Student: The target is a Knr4/Smi1-like domain-containing protein from Pseudomonadota.

Target sequence: MEAAEAELGRTLPKSFVAWLLLNNGRSLGALVVFPVFDARNPRKTWDSIVRHVNEDWRAWRDTLAEAPVDLSGLLPFAEFGTGDYYCFDYRRLGVTGEPVVVRWSHETGETVHVAEDFAAFLAIRDRVAG

Starting minibinder: GRWTPEELEDRESFRLVYELFIDRLETSRYPIDPRIIADLRAALRAFVEGDDDLARAYVRQAARSLEGAPKDERFHLFVKLQAKRYIRYLQ

Modelled complex:
Amino acid sequence: MEAAEAELGRTLPKSFVAWLLLNNGRSLGALVVFPVFDARNPRKTWDSIVRHVNEDWRAWRDTLAEAPVDLSGLLPFAEFGTGDYYCFDYRRLGVTGEPVVVRWSHETGETVHVAEDFAAFLAIRDRVAG
Amino acid sequence: GRWTPEELEDRESFRLVYELFIDRLETSRYPIDPRIIADLRAALRAFVEGDDDLARAYVRQAARSLEGAPKDERFHLFVKLQAKRYIRYLQ
């Protein structure tokens, strides 16, 4: 966890870290929750948060650099194969002090509020699919 | 069996995500060559049958066909990123 946080330049939400300690790289049906890379299991953890930030998310940020949408406070942590990302929004903390969860649209660059934190997101994940 | 229960769960998750991707392409307002859709569907069938080498070959063929893709930069980027992830998963 600490190596990933150092590379990301921010701490991960505590509820997300707690979940990853038990479920890192675990499949949740069609919901892809990005793992923290673990060299002991590269097959299961290659599609990590850090990889997305440095590769896929960077490509989106570069493509939208001239857009009026501020992406700097967003950390993508999950997706559903639609091209949209579920992100922690560090500009807005919920009642638990963790960043809220938003869905970012690759078509518009805009976000929609989804949940008060990761734990709430996970509790409603079947309703946010699709 | 050929796969552990965990591996089967992982493969079912990948199948669902890949099918959602193809469905998104088929319903896109942007025209896409139906041959590309056919190749992606063939890859999905090969994956379901456990032939990952054939699945990978079909995804690569679809990716090559996308090199002359529509000029919509966001749509093109979405398709390119997803195909790249699927090739990585199948290797």
């Amino acid at each position: 966890m600490e190596a990933a946080e150092a590379e990301l330049g921010r701490t991960l939400p505590k509820s997300f870290v707690a979940w990853l300690l038990l479920n890192n790289g675990r499949s949740l049906g069609a919901l892809v929750v990005f793992p923290v890379f673990d060299a002991r299991n590269p097959r299961k953890t290659w599609d990590s948060i850090v990889r997305h930030v440095n590769e896929d998310w960077r490509a989106w940020r570069d493509t939208l650099a001239e857009a009026p949408v501020d992406l700097s406070g967003l950390l993508p942590f999950a997706e559903f194969g639609t091209g949209d990302y579920y992100c922690f929004d560090y500009r807005r903390l919920g009642v638990t002090g963790e960043p809220v969860v938003v869905r970012w649209s690759h078509e518009t660059g805009e976000t929609v509020h989804v949940a008060e934190d990761f734990a709430a997101f996970l509790a409603i994940r079947d309703r946010v699919a699709g | 069996g050929r796969w552990t229960p965990e591996e089967l769960e992982d493969r079912e998750s990948f199948r669902l995500v890949y099918e959602l991707f193809i469905d998104r392409l088929e319903t896109s307002r942007y025209p896409i060559d139906p041959r590309i859709i056919a190749d992606l569907r063939a890859a999905l069938r090969a994956f379901v049958e456990g032939d990952d080498d054939l699945a990978r070959a079909y995804v690569r063929q679809a990716a090559r066909s996308l090199e002359g893709a529509p000029k919509d930069e966001r749509f093109h980027l979405f398709v390119k990123l997803q195909a790249k992830r699927y090739i990585r998963y199948l290797q």

Tutor: All the structures and binding effects we discuss are computed, not measured in a laboratory.

Student: The first step changes the binder's lysine 80 to leucine and leucine 81 to lysine. Lys80 has no steady partner, while Leu81 rests against the target's Asp56 and Trp60. How does affinity respond?

Tutor: Predicted affinity falls sharply, and no reliable bound arrangement emerges. Putting a charge against the tryptophan's nonpolar face may be costly, though the changes aren't separated.

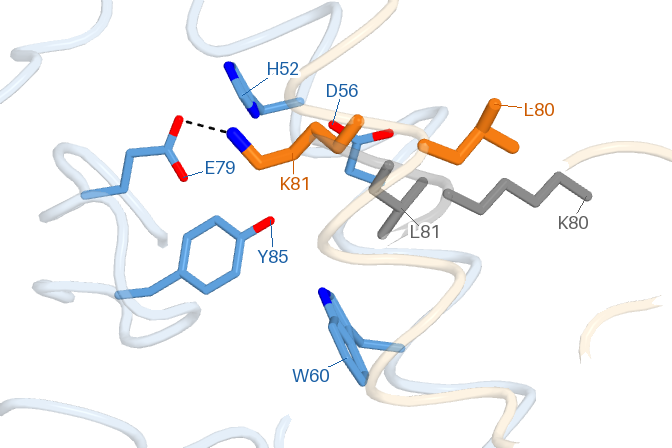
Leucine 81 to lysine and lysine 80 to leucine near target Asp56 and Trp60, with old side chains gray, new ones orange and target residues blue. In every panel, a dashed line is a polar contact in that particular model; a bond that most other predictions lack is treated as absent in the text.

Student: Next are phenylalanine 78 to leucine and arginine 88 to lysine. Phe78 touches target Trp60, Thr82, Gly83 and His106. Arg88 lies against target Trp46, near Arg51, and pairs with Glu55. Are these tolerated?

Tutor: No, predicted affinity drops, and the binder's placement becomes uncertain. Both changes look conservative, but either could alter the fit.

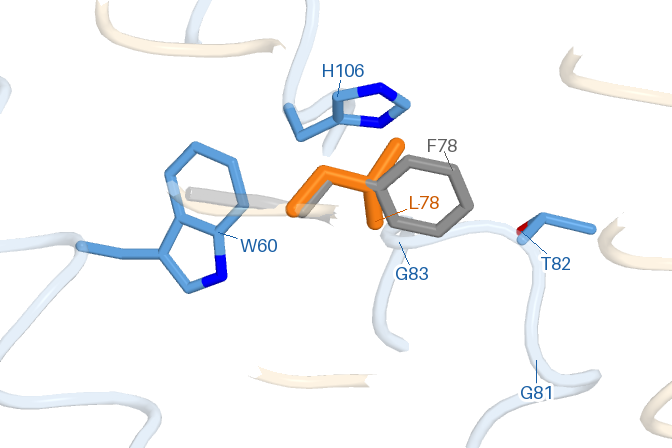
Phenylalanine 78 to leucine near target Trp60, Thr82 and His106.

Student: Take leucine 77 to methionine with phenylalanine 78 to asparagine. Leu77 sits on target Ala59, Trp60 and Thr63. Does complementarity improve?

Tutor: No, modelled binding worsens. Met77 keeps the same partners. Asn78 still touches Trp60 and His106 and hydrogen-bonds to Thr82's backbone, but a small polar group probably covers this aromatic patch poorly.

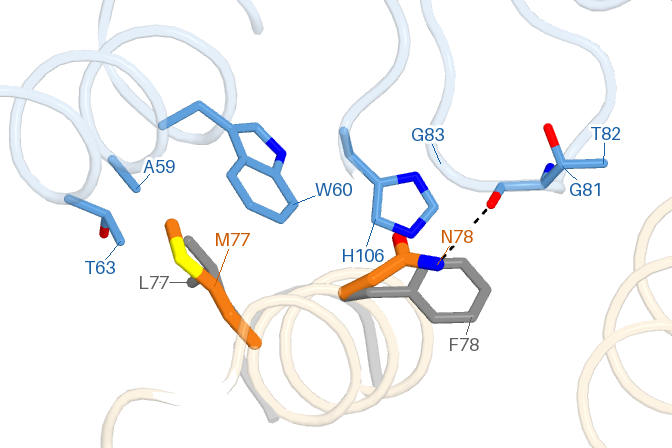
Phenylalanine 78 to asparagine and leucine 77 to methionine near target Trp60, Thr63 and His106.

Student: Now arginine 74 to tyrosine, with phenylalanine 78, leucine 81 and arginine 85 each to asparagine. Arg74 touches target Trp60 and Leu64 and hydrogen-bonds to Glu107's backbone. Arg85 forms salt bridges with target Asp47 and Glu79. Would skipping this mean missing a better binder?

Tutor: No, predicted binding declines steeply, with no dependable pose. Losing nonpolar cover and charge pairs together is probably too much.

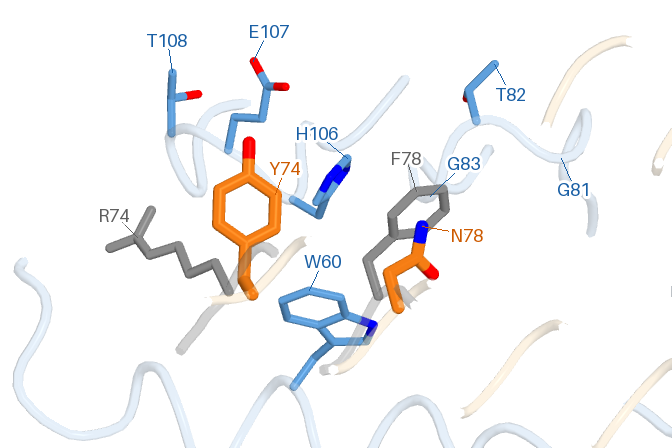
Arginine 74 to tyrosine and phenylalanine 78 to asparagine, overlaid on the earlier pose near target Trp60 and Glu107.

Student: Could leucine 20 to glutamate with arginine 24 to isoleucine weaken the interaction? Leu20 only grazes target Ala30, Phe80 and Gly81. Arg24 hydrogen-bonds to target Thr82's backbone and pairs with Glu107.

Tutor: Yes, it is predicted to weaken greatly, and the complex is poorly defined. Isoleucine's side chain can make neither of Arg24's polar contacts, which may be the reason.

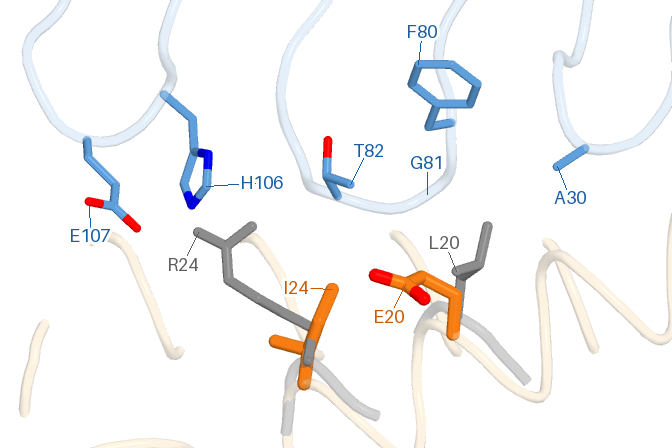
Arginine 24 to isoleucine and leucine 20 to glutamate near target Gly81, Thr82 and Glu107.

Student: True or false: arginine 24 to asparagine with leucine 81 to asparagine, at the contacts with target Glu107 and Trp60, costs binding.

Tutor: True, a large loss is predicted, without a settled pose. Asparagine may be too short at 24 and too polar at 81.

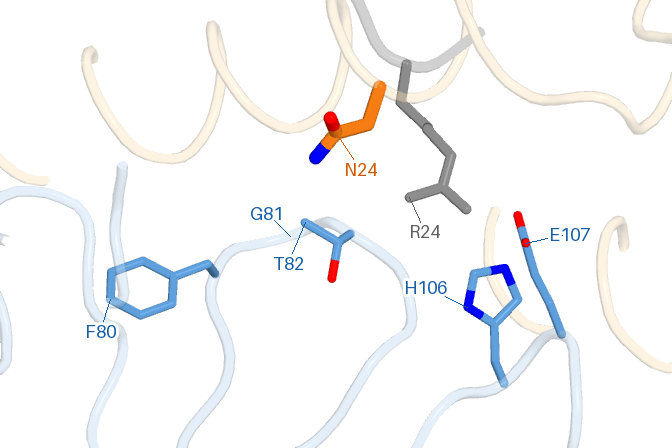
Arginine 24 to asparagine near target Thr82, His106 and Glu107.

Student: Evaluate arginine 24 to tyrosine, proline 70 to valine, leucine 81 to phenylalanine and tyrosine 89 to phenylalanine. Pro70, in a loop, has no steady partner, and Tyr89 brushes target Arg43 and Trp46.

Tutor: Computed affinity decreases greatly, and there is no trustworthy complex. Phenylalanine might crowd position 81, but I can't single out one change among four.

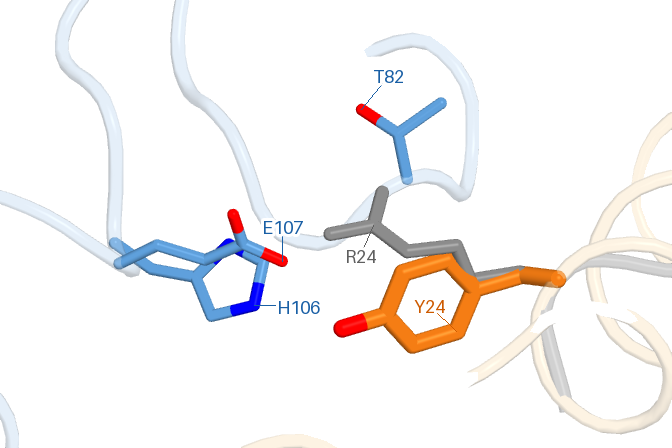
Arginine 24 to tyrosine, overlaid on the earlier pose near target Thr82, His106 and Glu107.

Student: Can the binder tolerate glutamate 73 to asparagine with arginine 85 to glutamine? Glu73 leans on target Thr63, and Arg85 holds those salt bridges.

Tutor: No, predicted affinity is lower. Asn73 has no steady contact. Gln85 touches target Trp46 and hydrogen-bonds to Asp47 and Arg51, but neutral bonds may not make up for the lost charge pairs.

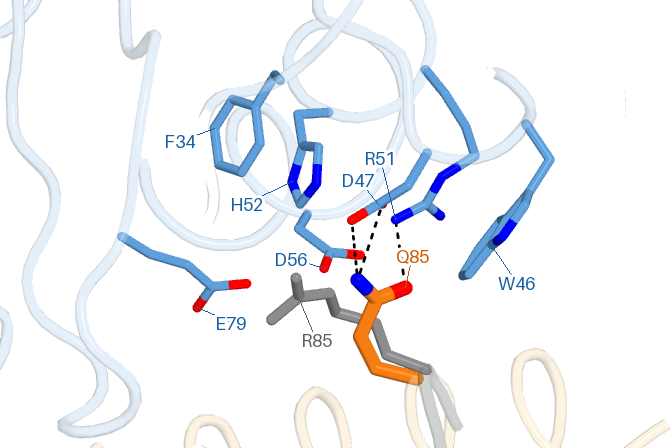
Arginine 85 to glutamine near target Trp46, Asp47, Arg51 and Glu79.

Student: Consider serine 13 to asparagine, arginine 24 to asparagine, arginine 74 to tyrosine and glutamine 82 to methionine. Ser13 hydrogen-bonds to target Gly29's backbone, and Gln82 skims target Glu79 and Gly83. Is the fit better?

Tutor: No, modelled binding is far worse, with no clear docking position. Removing both arginines that hold target Glu107 is a plausible cause.

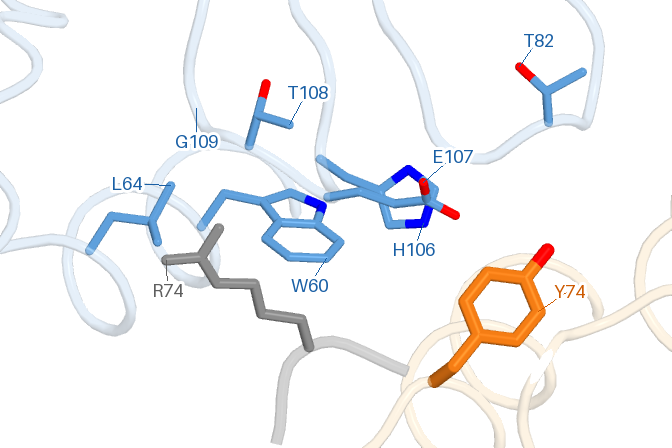
Arginine 74 to tyrosine, overlaid on the earlier pose near target Trp60, Leu64 and Glu107.

Student: Then come leucine 20 to histidine, phenylalanine 21 to isoleucine, glutamate 73 to phenylalanine and arginine 74 to glycine. Phe21 just reaches target Gly81. Would I miss a better binder by dropping these?

Tutor: No, predicted binding falls heavily, and the pose is unreliable. Glycine removes Arg74's whole side chain and tends to loosen helices, so it is a reasonable suspect.

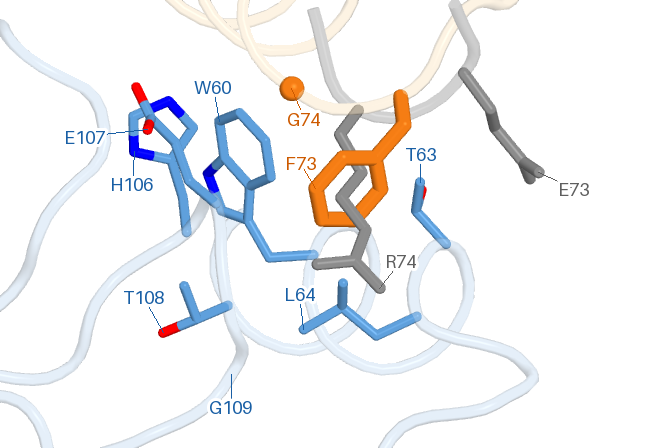
Arginine 74 to glycine and glutamate 73 to phenylalanine near target Trp60, Thr63 and Glu107.

Student: Could glutamate 6 to tryptophan, serine 13 to lysine, lysine 84 to serine and arginine 85 to alanine weaken things? Glu6 pairs with target Lys44, and Lys84 lightly touches target Glu55.

Tutor: Yes, a severe weakening is expected, with no convincing complex. Neither Trp6 nor Ala85 can form salt bridges, which may explain it.

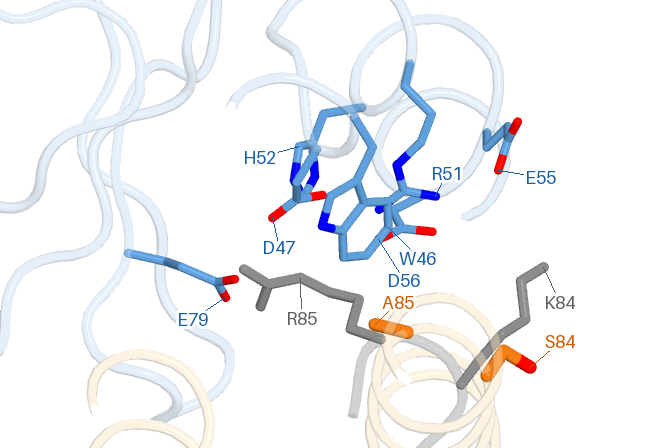
Arginine 85 to alanine and lysine 84 to serine near target Asp47, Glu55 and Glu79.

Student: True or false: glutamate 6 to arginine, leucine 16 to phenylalanine, lysine 84 to leucine and arginine 85 to tyrosine cost binding. Leu16 lies over target Gly29 and Ala30.

Tutor: True, the predicted loss is large, and placement is uncertain. Arg6 might repel target Lys44, while the target's acidic patch loses positive partners.

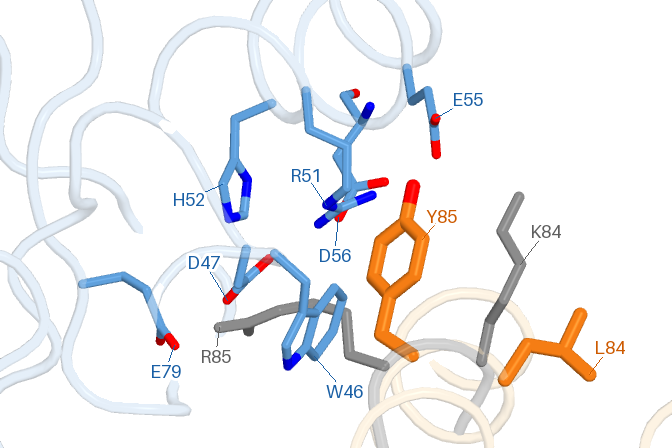
Arginine 85 to tyrosine and lysine 84 to leucine, overlaid on the earlier pose near target Asp47 and Glu55.

Student: What is the effect of arginine 85 to glutamate with arginine 88 to glutamate? Both arginines pair with target acids, yet both sit near the target's positive Arg51.

Tutor: Predicted affinity decreases. Both glutamates pair with Arg51, but Glu85 now sits near Asp47 and Asp56, and Glu88 near Glu55. Repulsion from those acids probably outweighs the gain.

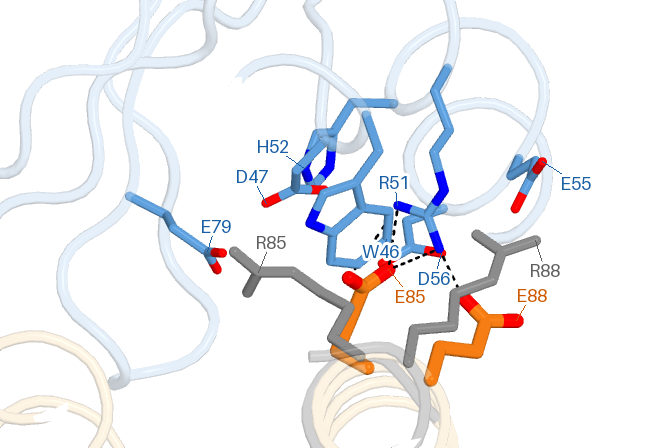
Arginines 85 and 88 to glutamate near target Asp47, Arg51, Glu55 and Asp56.

Student: Are glutamate 9 to tyrosine, arginine 24 to alanine, arginine 74 to phenylalanine and leucine 77 to glutamate tolerated? Glu9 forms a salt bridge with target Arg26.

Tutor: No, computed affinity plunges, and no pose is dependable. Charge pairs are removed, and an acid beside target Trp60 probably adds to the cost.

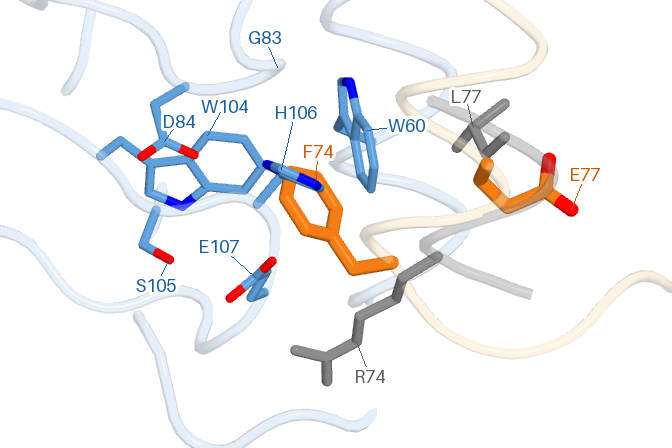
Arginine 74 to phenylalanine and leucine 77 to glutamate, overlaid on the earlier pose near target Trp60 and His106.

Student: Do leucine 81 to serine and arginine 88 to isoleucine, facing target Trp60 and Trp46 respectively, improve complementarity?

Tutor: No, predicted binding is much worse, again without a clear pose. Every replacement of Leu81 has fared badly, always alongside other changes, suggesting that its size and nonpolar character both matter.

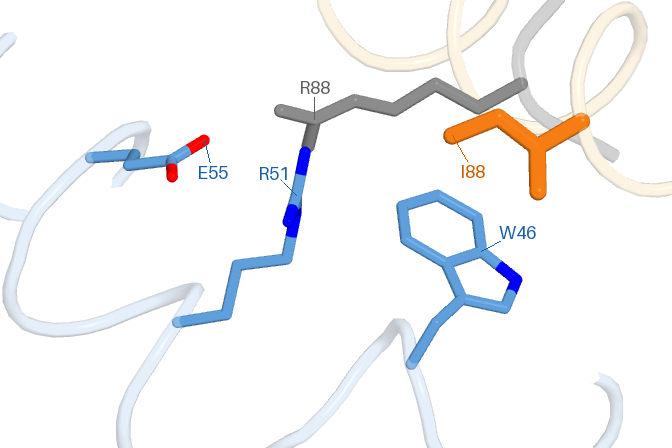
Arginine 88 to isoleucine near target Trp46, Arg51 and Glu55.

Student: Next are leucine 20 to glutamate, arginine 24 to tyrosine, phenylalanine 78 to methionine and glutamine 82 to lysine. Leu20 and Gln82 make only glancing contact, while Arg24 holds target Thr82 and Glu107, and Phe78 covers Trp60. Would skipping this mean missing a better binder?

Tutor: Yes, it is predicted to bind better, and all four changes enter the working design. Glu20 hydrogen-bonds to target Gly81's backbone. Tyr24 rests on target Thr82 and His106 and hydrogen-bonds to His106 and Glu107. Met78 keeps contact with Trp60 and His106. Lys82 pairs with target Glu79 and bonds to Phe80's backbone.

Turning glancing contacts into polar bonds probably helps. Glu20 and Tyr24 each appeared in a much poorer variant earlier, so the accompanying changes evidently matter.

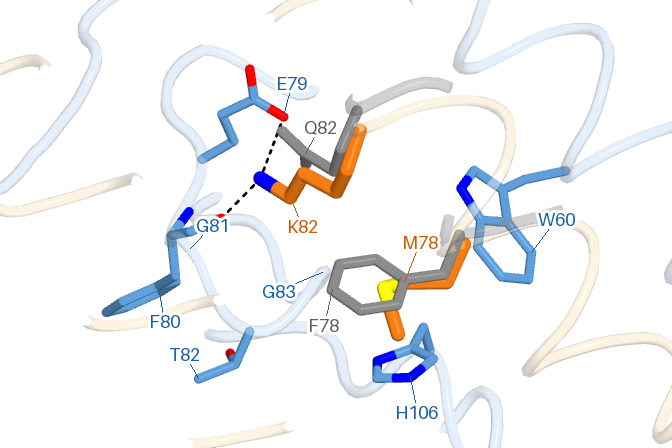
Phenylalanine 78 to methionine and glutamine 82 to lysine near target Trp60, Glu79, Phe80 and His106.

Student: On that working design, could serine 13 to asparagine with valine 17 to asparagine weaken the interaction? Ser13 bonds to target Gly29's backbone, and Val17 touches target Ala30 and Val32.

Tutor: Unlikely; the prediction is far stronger binding, and both changes join the working design. Asn13 gives up the hydrogen bond but nestles against Ser27 and Gly29. Asn17 hydrogen-bonds to Ala30's backbone, and binder Arg85 gains contact with target Trp46. An amide may suit this loop's accessible backbone, though neither change is tested alone.

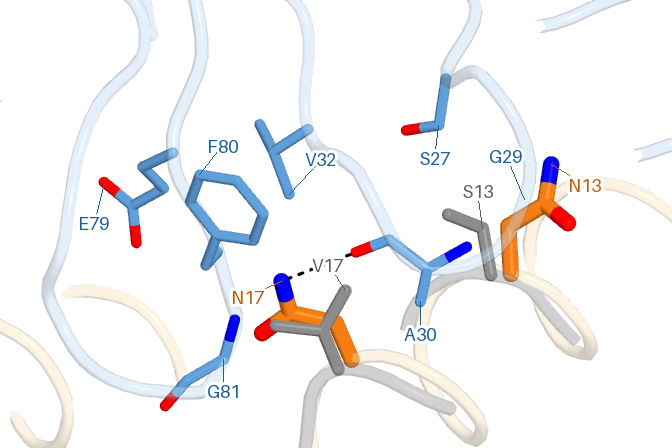
Valine 17 and serine 13 to asparagine near target Ser27, Gly29 and Ala30.

Student: True or false: asparagine 17 to threonine, glutamate 20 to leucine, lysine 82 to glutamine and lysine 84 to arginine cost binding. The first three make the bonds just described, and Lys84 now pairs with target Glu55 and Asp56.

Tutor: True, predicted binding is far below the working design's. Thr17 keeps the bond to Ala30, but Leu20 loses the one to Gly81, Gln82 loses Glu79 and Phe80, and Arg84 pairs only with Asp56. Those missing polar links probably account for the decline.

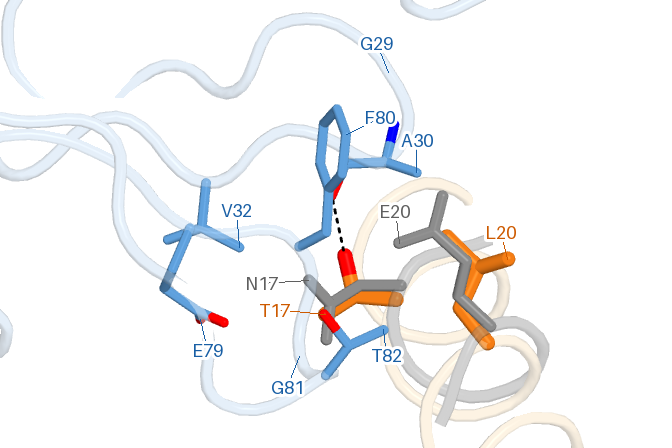
Asparagine 17 to threonine and glutamate 20 to leucine near target Ala30, Val32 and Gly81.

Student: Evaluate isoleucine 22 to leucine with glutamate 49 to alanine. Neither residue steadily touches the target.

Tutor: There is no discernible effect on predicted affinity, presumably because the replacements make no steady contact either. The working design stays as it is.

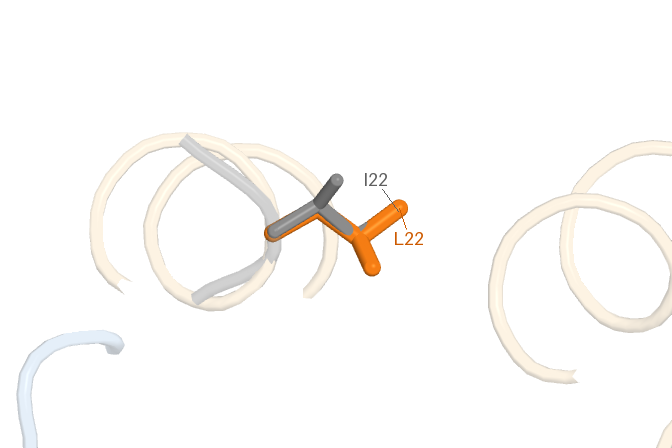
Isoleucine 22 to leucine, with no target residue close enough to draw.

Student: Which design is best overall?

Tutor: The one carrying Asn13, Asn17, Glu20, Tyr24, Met78 and Lys82. It is predicted to bind far better than the start, with a confidently modelled interface.

Final sequence: GRWTPEELEDRENFRLNYEEFIDYLETSRYPIDPRIIADLRAALRAFVEGDDDLARAYVRQAARSLEGAPKDERFHLMVKLKAKRYIRYLQ

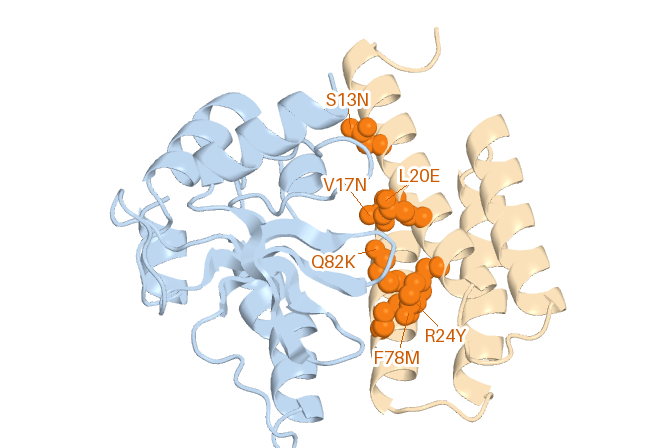
The final complex, target pale blue and binder pale orange, with side chains that differ from the start as orange spheres.

Student: So what does this target want from a binder?

Tutor: Because changes always come in groups, each preference is an inference. On the binder's fourth helix, the predictions favor nonpolar cover for target Trp60 from Leu77, Met78 and Leu81, with Arg74 alongside bonding to the backbone of target Glu107 and Thr108. They also favor positive side chains at 82, 84 and 85, facing target Glu79, Glu55, Asp56 and Asp47, and Arg88 against target Trp46.

On the first helix, they favor acids at 6 and 9 for target Lys44 and Arg26, asparagines at 13 and 17 along the target's Ser27 to Ala30 loop, Glu20 for target Gly81's backbone, and Tyr24 for target His106 and Glu107.

They argue against small polar residues at 78 or 81, short side chains at 24, replacing Arg74, and removing or reversing the positive charges that face the target's acidic patch.